Client: The target is the bacterial protein ElaA, and the binder is a 64-residue minibinder.

Target sequence: MYLTIKRFEELSIEELYEILQIRVKVFVVEQNCPYQELDYKDQFSYHVILKDEQGIKAYLRVVDKGVSFEEVSIGRVLTADRGCGLGSRILSEGIKVAKEKMNADKIKIEAQSYAKGFYEKAGFRQVSDEFLEDGIQHILMVLG

Starting design: MEERIRRVFGEENAREALHFFARVRDPRVAQALADYFEEQAGDDPEAARELLIDLAERLFPLGR

Computed backbone of the complex, before any changes:
Amino acid sequence: MYLTIKRFEELSIEELYEILQIRVKVFVVEQNCPYQELDYKDQFSYHVILKDEQGIKAYLRVVDKGVSFEEVSIGRVLTADRGCGLGSRILSEGIKVAKEKMNADKIKIEAQSYAKGFYEKAGFRQVSDEFLEDGIQHILMVLG
Amino acid sequence: MEERIRRVFGEENAREALHFFARVRDPRVAQALADYFEEQAGDDPEAARELLIDLAERLFPLGR
């Protein structure tokens, strides 16, 4: 299993297609949640990818300051069907990218409410009440 | 089910757990998961929460 960290312009067409395919599968199709998944933020992001010979096993994007929030943000956090701690690993890599490559003081996320504990284990704290986004309950959380 | 979840996870963690169960969809799977949490965690809401965190990481997307 190998880690790839790339800006949008460094992705090949094949890598970009693969990323978008799994994101649509996970966030739109599997969640039964129709929304415009391609939001033009990918162009302002690092893409953090764990792969093996079978394909993408974990992914997230780290979004530049001033795009989603004033702070650096992490989103599109997913694991493939079988992950033994891959969520924690990909999140750790995303936090490292934010701090080391993007000079993040703080990282702000919109977390789906059932993932609160997952992010708390990484040091994030809830900073908002629950709200609905595209029919799914979310909270804002901050690290730093 | 809601009252059961509140009992198993405690009030502090109930909202998180209720949202987890809302994503399961199949009521028979939800019942089986509730049985699993009670069996493995007993009367310990924090143990139940640790199991829920592990399962959420395996079963569902973690953030958009």

Where does it sit?

Consultant: On a site formed by target helices bearing F27, Q31, Y114 and F118, and loops bearing R76, V77 and D134. The binder presents its second and fourth helices and its tail. Every structure and effect here is computed, not measured, with outcomes reflecting how a predicted interface is rated.

Client: What does the mutant with E16N and R64E do?

Consultant: It is strongly disfavored by the calculation, with no reliable placement. Binder E16 originally lies against target Y114 and K116, while binder R64 pairs with target D134. Glutamate could turn that attraction into repulsion, though either mutation may be responsible.

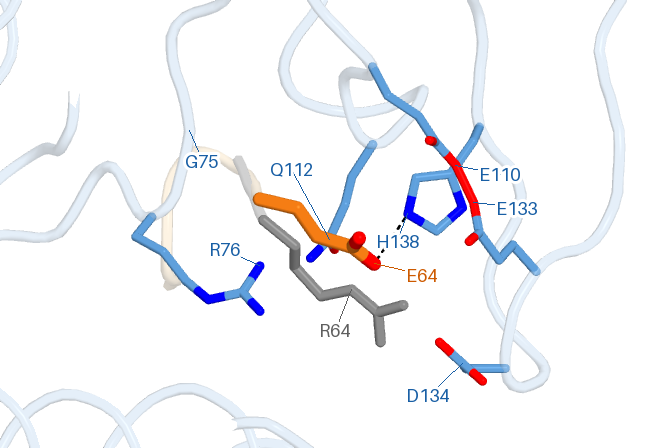
R64E near target R76 and D134, with the old side chain gray, the new one orange and target residues blue. In every panel, a dashed line is a polar contact in that particular model; the text counts only contacts that most of the models share.

Client: What about R49Q, I53V and G63P?

Consultant: The calculation strongly disfavors them, and the pose becomes uncertain. Glutamine cannot keep R49's salt bridge to target E120, and valine shortens I53, which rests on target F118. Proline lacks the backbone NH available to G63, which hydrogen-bonds with target R76 and V77.

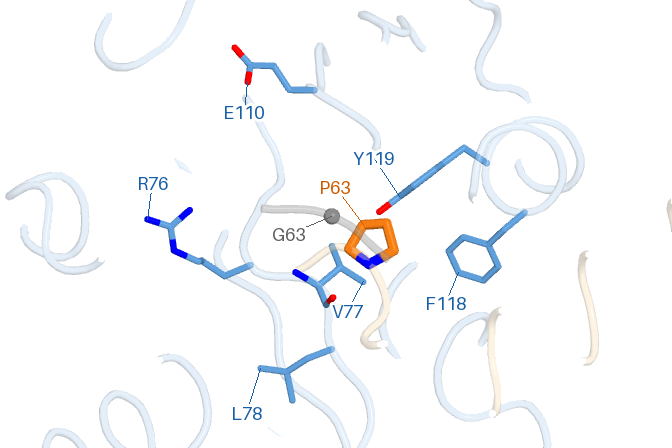
G63P overlaid on the earlier pose, near target R76 and V77.

Client: And I53A with F60A?

Consultant: Also heavily disfavored, without a dependable pose. Binder I53 covers target G117, F118 and K121, and binder F60 leans on target Y114. Two alanines probably leave too little hydrophobic surface there.

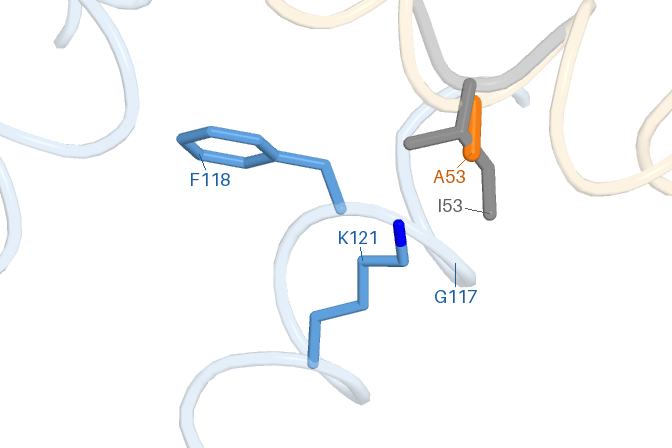
I53A overlaid on the earlier pose, near target G117, F118 and K121.

Client: How do H19S and R23H fare?

Consultant: The pair is strongly favored and becomes the working design. Binder S19 keeps the contact with target S113, gives up Q137, and gains packing and a hydrogen bond to Y114's backbone. Binder H23 stays on Y114 but loses arginine's contacts with Q31 and I136. Shorter side chains may seat this helix better, though their contributions cannot be separated.

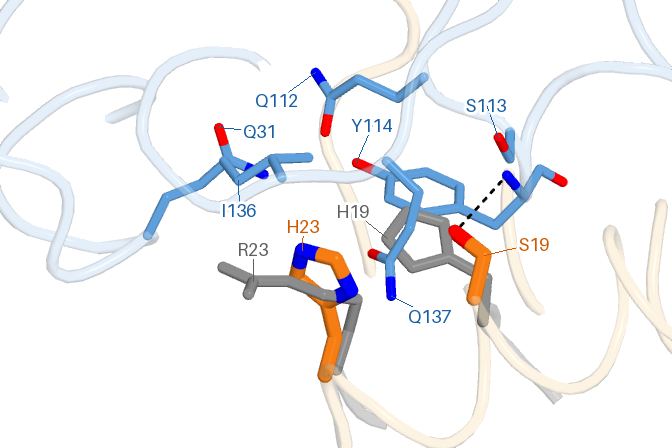
H19S and R23H near target Q31, S113 and Y114.

Client: What happens with V24F and R64M?

Consultant: This mutant is disfavored. Binder position 24 has no lasting target contact either way. Methionine keeps packing on target F27 and Y35 and the backbone bonds to R76, but loses the D134 salt bridge, the E133 hydrogen bond and the I136 contact.

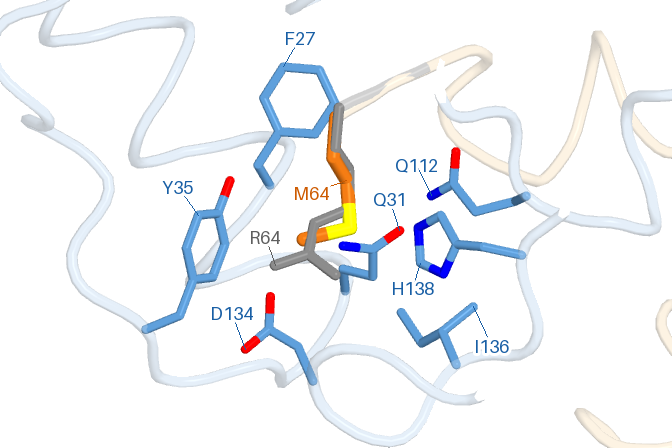
R64M near target F27, Y35 and D134.

Client: And A22L, E57Y and F60Q?

Consultant: Sharply disfavored, with no trustworthy pose. Binder E57 hydrogen-bonds to the backbone of target G87 and S88, a role that suits a carboxylate better than tyrosine. Glutamine removes F60's ring from target Y114, and leucine enlarges A22, which only grazes target Q137.

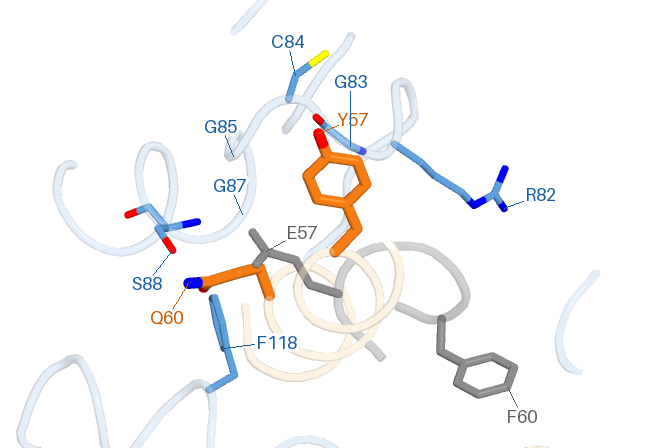
E57Y and F60Q overlaid on the earlier pose, near target G87, S88 and F118.

Client: What of E12D, S19Q and A34L?

Consultant: The calculation disfavors them. Binder Q19 reaches target Q137 but loses serine's hydrogen bond to Y114, which may suit a short side chain. Positions 12 and 34 make no stable target contact, though they could act indirectly.

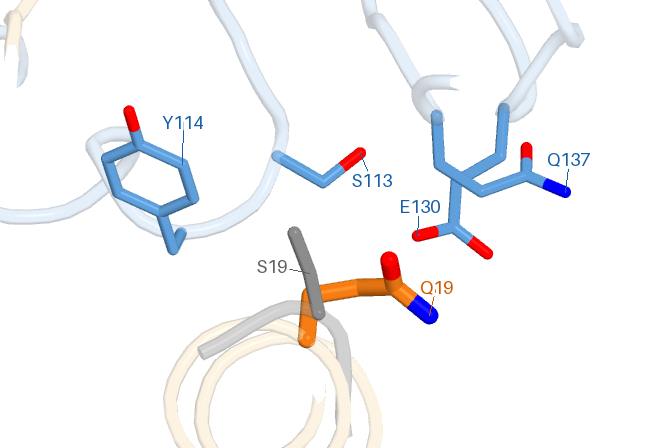
S19Q near target S113, Y114 and Q137.

Client: Suppose R64M comes with D54E?

Consultant: The calculation is indifferent, so the working design stays. Binder position 54 makes no regular target contact. M64 loses the salt bridge, but its backbone and G63's gain hydrogen bonds to target Q112, and binder H23 meets Q31, perhaps compensating.

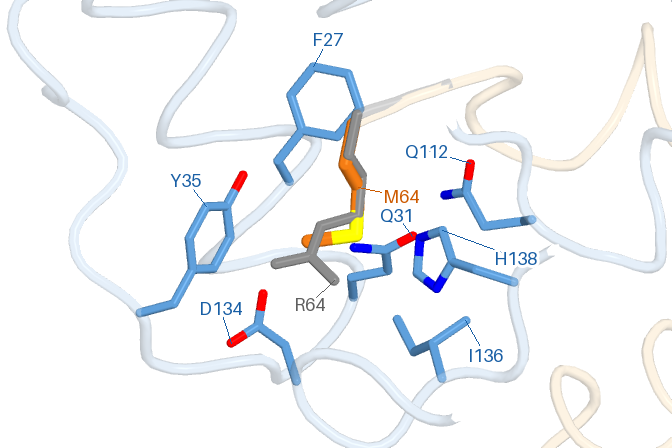
R64M near target Q31, Q112 and D134.

Client: And R64M with L51V?

Consultant: Again essentially unchanged, and not carried forward. Binder position 51 stays off the target, the same Q112 bonds appear, and H23 now touches target I136. Position 64 apparently can do without a charge.

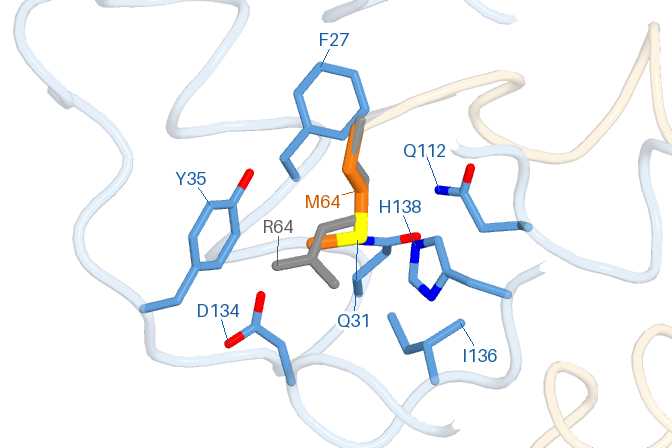
R64M near target Q112, D134 and I136.

Client: How about R25S, R49Q and F60Y?

Consultant: They are strongly disfavored. Binder S25 loses the hydrogen bond to target Q31, and Q49 forfeits the E120 salt bridge, merely brushing G117. Binder R64 also loses its E133 bond. Y60 still rests on target Y114, so the missing polar contacts are the likelier cause.

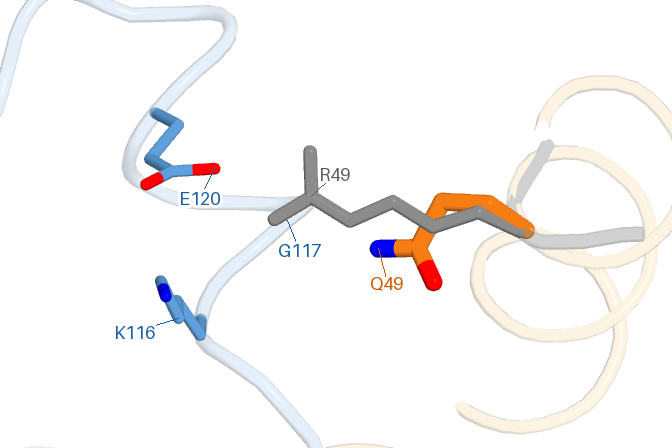
R49Q near target G117 and E120.

Client: What follows from E16M, H23W and R64A?

Consultant: A mutant the calculation heavily disfavors. Binder M16 keeps its packing but loses the hydrogen bond to target G117. W23 adds contact with Q31 and I136, while A64 abandons F27, Y35 and D134, and G63 loses its R76 bond. The tail seems to need a long final side chain.

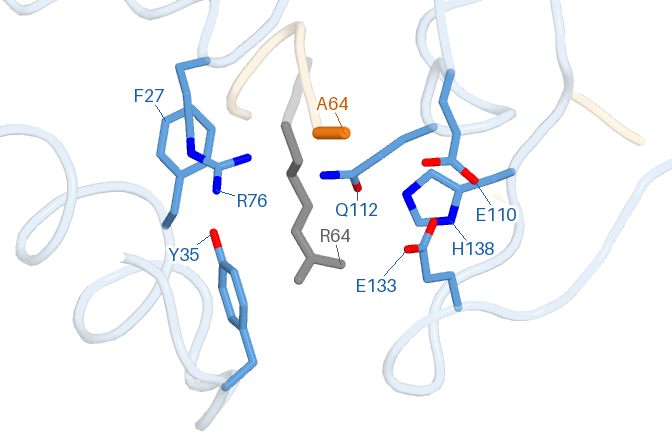
R64A near target F27, Y35 and R76.

Client: And R58Y, L59Y and R64S?

Consultant: These are disfavored. Binder Y58 trades a backbone bond to target R82 for packing, and Y59 loses leucine's faint contact there. S64 hydrogen-bonds to target H138 but leaves F27 and Y35, and G63 again loses its R76 bond, consistent with a loosened tail.

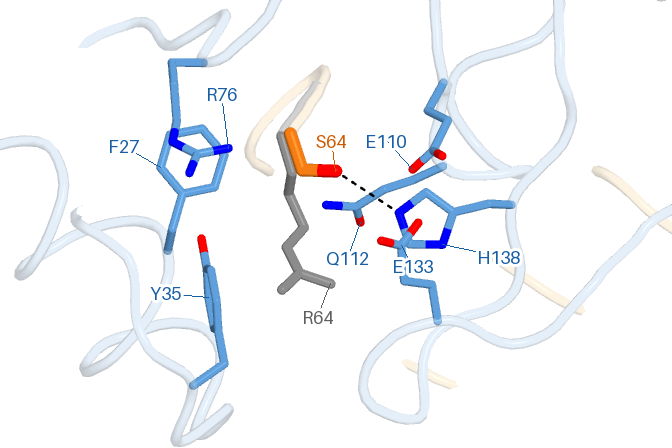
R64S near target F27, R76 and H138.

Client: What about R49Y with R64K?

Consultant: The calculation strongly disfavors this pair. Binder K64 retains the D134 salt bridge and aromatic contacts, though not those with target Q112, E133 or I136. Y49 cannot form the salt bridge to target E120. Both may cost something.

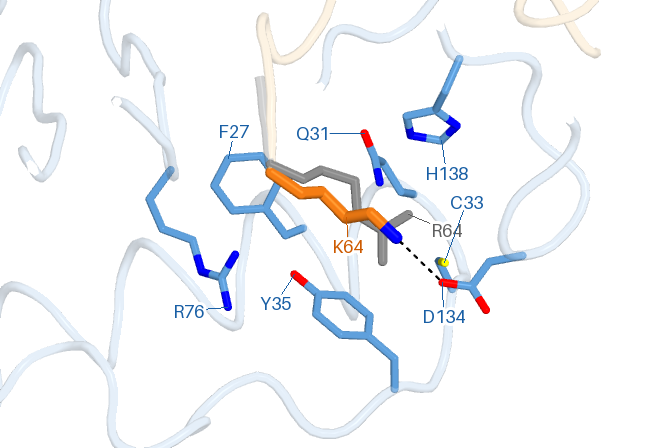
R64K near target F27, Y35 and D134.

Client: And V24F, A41F and R64M together?

Consultant: Strongly favored, and all three enter the working design. Binder M64 bonds to target Q112 through its backbone, while H23 gains a hydrogen bond to Q31 and packs against Q31 and I136. Neither phenylalanine steadily touches the target. Since V24F with R64M was disfavored, A41F makes the difference in this background. Its contacts do not explain why; it may alter the binder's internal packing.

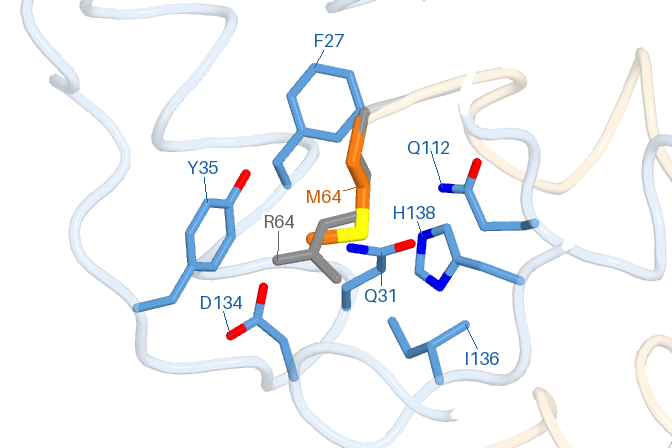
R64M near target F27, Q31 and Q112.

Client: What if S19H, H23R and M64R restore the original residues?

Consultant: That is strongly disfavored. Binder H19 gains a hydrogen bond to target E130 and R64 recovers its salt bridge, but the bond from position 19 to Y114, the packing of 23 on Q31 and I136, and the tail's Q112 bonds disappear. The added phenylalanines apparently are not enough alone.

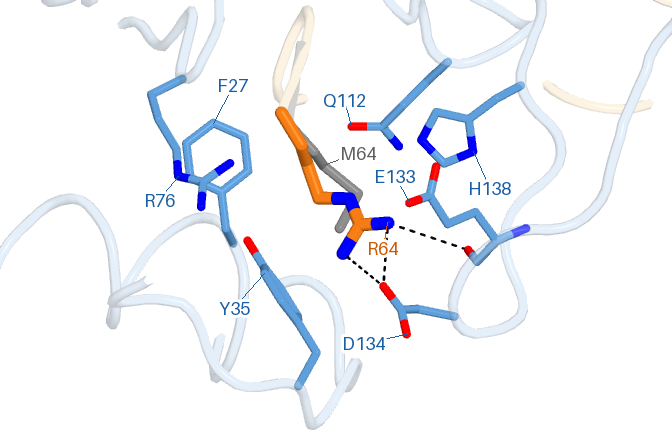
M64R near target Q112, E133 and D134.

Client: How do R15E, P61G and L62A come out?

Consultant: Heavily disfavored. Binder E15 puts a negative charge beside target E130, replacing a salt bridge. G61 gives up proline's packing on V26 and F27, and A62 loses V77. Binder A56 gains contact with Y114, but H23 leaves Q31. Repulsion and lost packing plausibly combine.

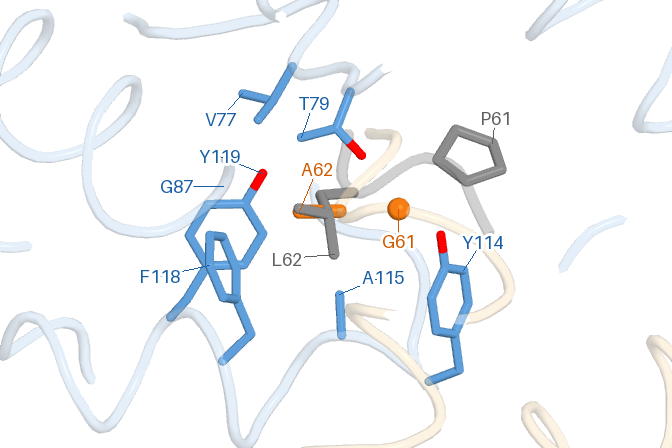
L62A and P61G near target V77, Y114 and F118.

Client: And R15E, E16Y and L62A?

Consultant: The calculation strongly disfavors these too, finding no convincing pose. Binder P61 remains, but the likely repulsion from target E130 and the shortened side chain at 62 recur, and tyrosine replaces the carboxylate that bonds to target G117.

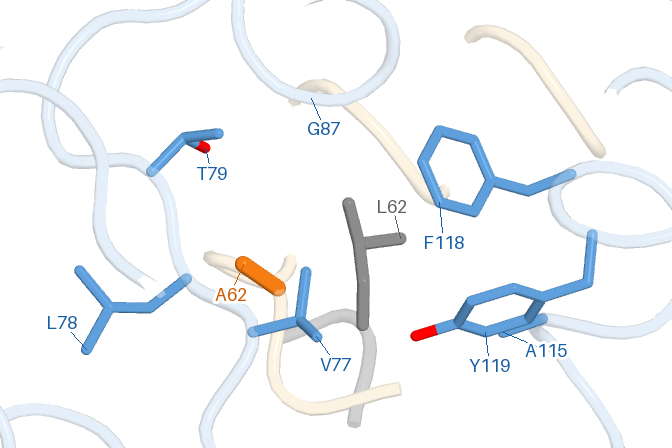
L62A overlaid on the earlier pose, near target V77, F118 and Y119.

Client: What about E16M, E57Y and L59N?

Consultant: Strongly disfavored, with the placement unresolved. Both binder glutamates hydrogen-bond to target backbone, at G117 and at G87 and S88, so losing them probably matters more than changing L59, which scarcely reaches target R82.

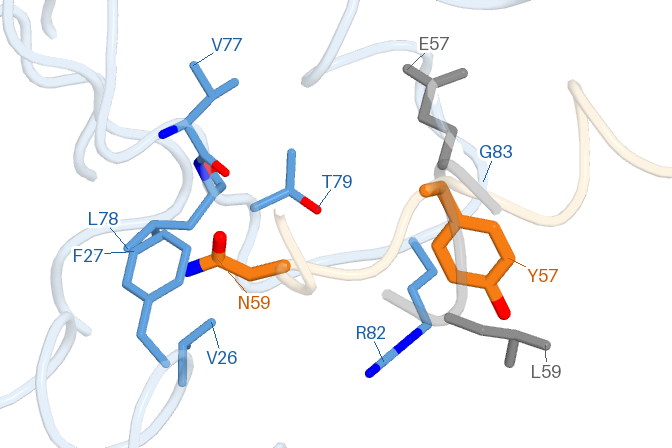
E57Y and L59N overlaid on the earlier pose, near target T79, R82 and G83.

Client: Which design is best overall?

Consultant: The one carrying H19S, R23H, V24F, A41F and R64M. It is strongly favored over the start, with a confidently predicted interface.

Final design: MEERIRRVFGEENAREALSFFAHFRDPRVAQALADYFEEQFGDDPEAARELLIDLAERLFPLGM

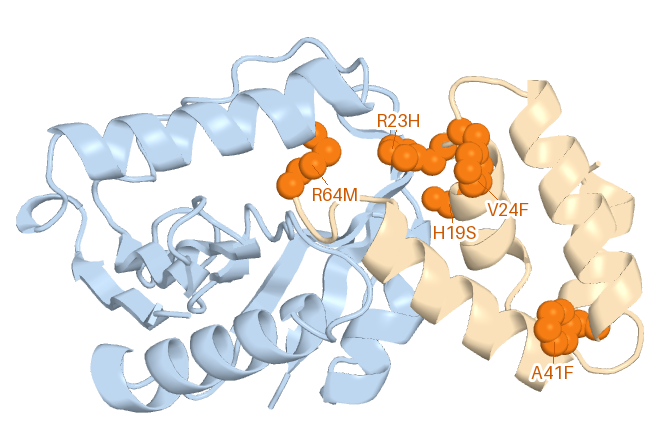
The final complex, target pale blue and binder pale orange, with mutated side chains as orange spheres.

Client: So what does this target want?

Consultant: The predictions favor a tail whose backbone bonds to target R76, V77 and Q112, with binder P61, L62, a flexible G63 and a long residue such as M64 lying along F27, V77 and Y35. They favor hydrophobic I53 and F60 against target F118 and Y114, compact S19 and H23 beside Y114, and F41 away from the interface.

Around these, they favor binder R15 and R49 opposite target E130 and E120, and glutamates at 16 and 57 for backbone hydrogen bonds. Mutants that remove these charges, shrink the hydrophobic contacts or enlarge position 19 are disfavored, though that evidence comes from combined mutations.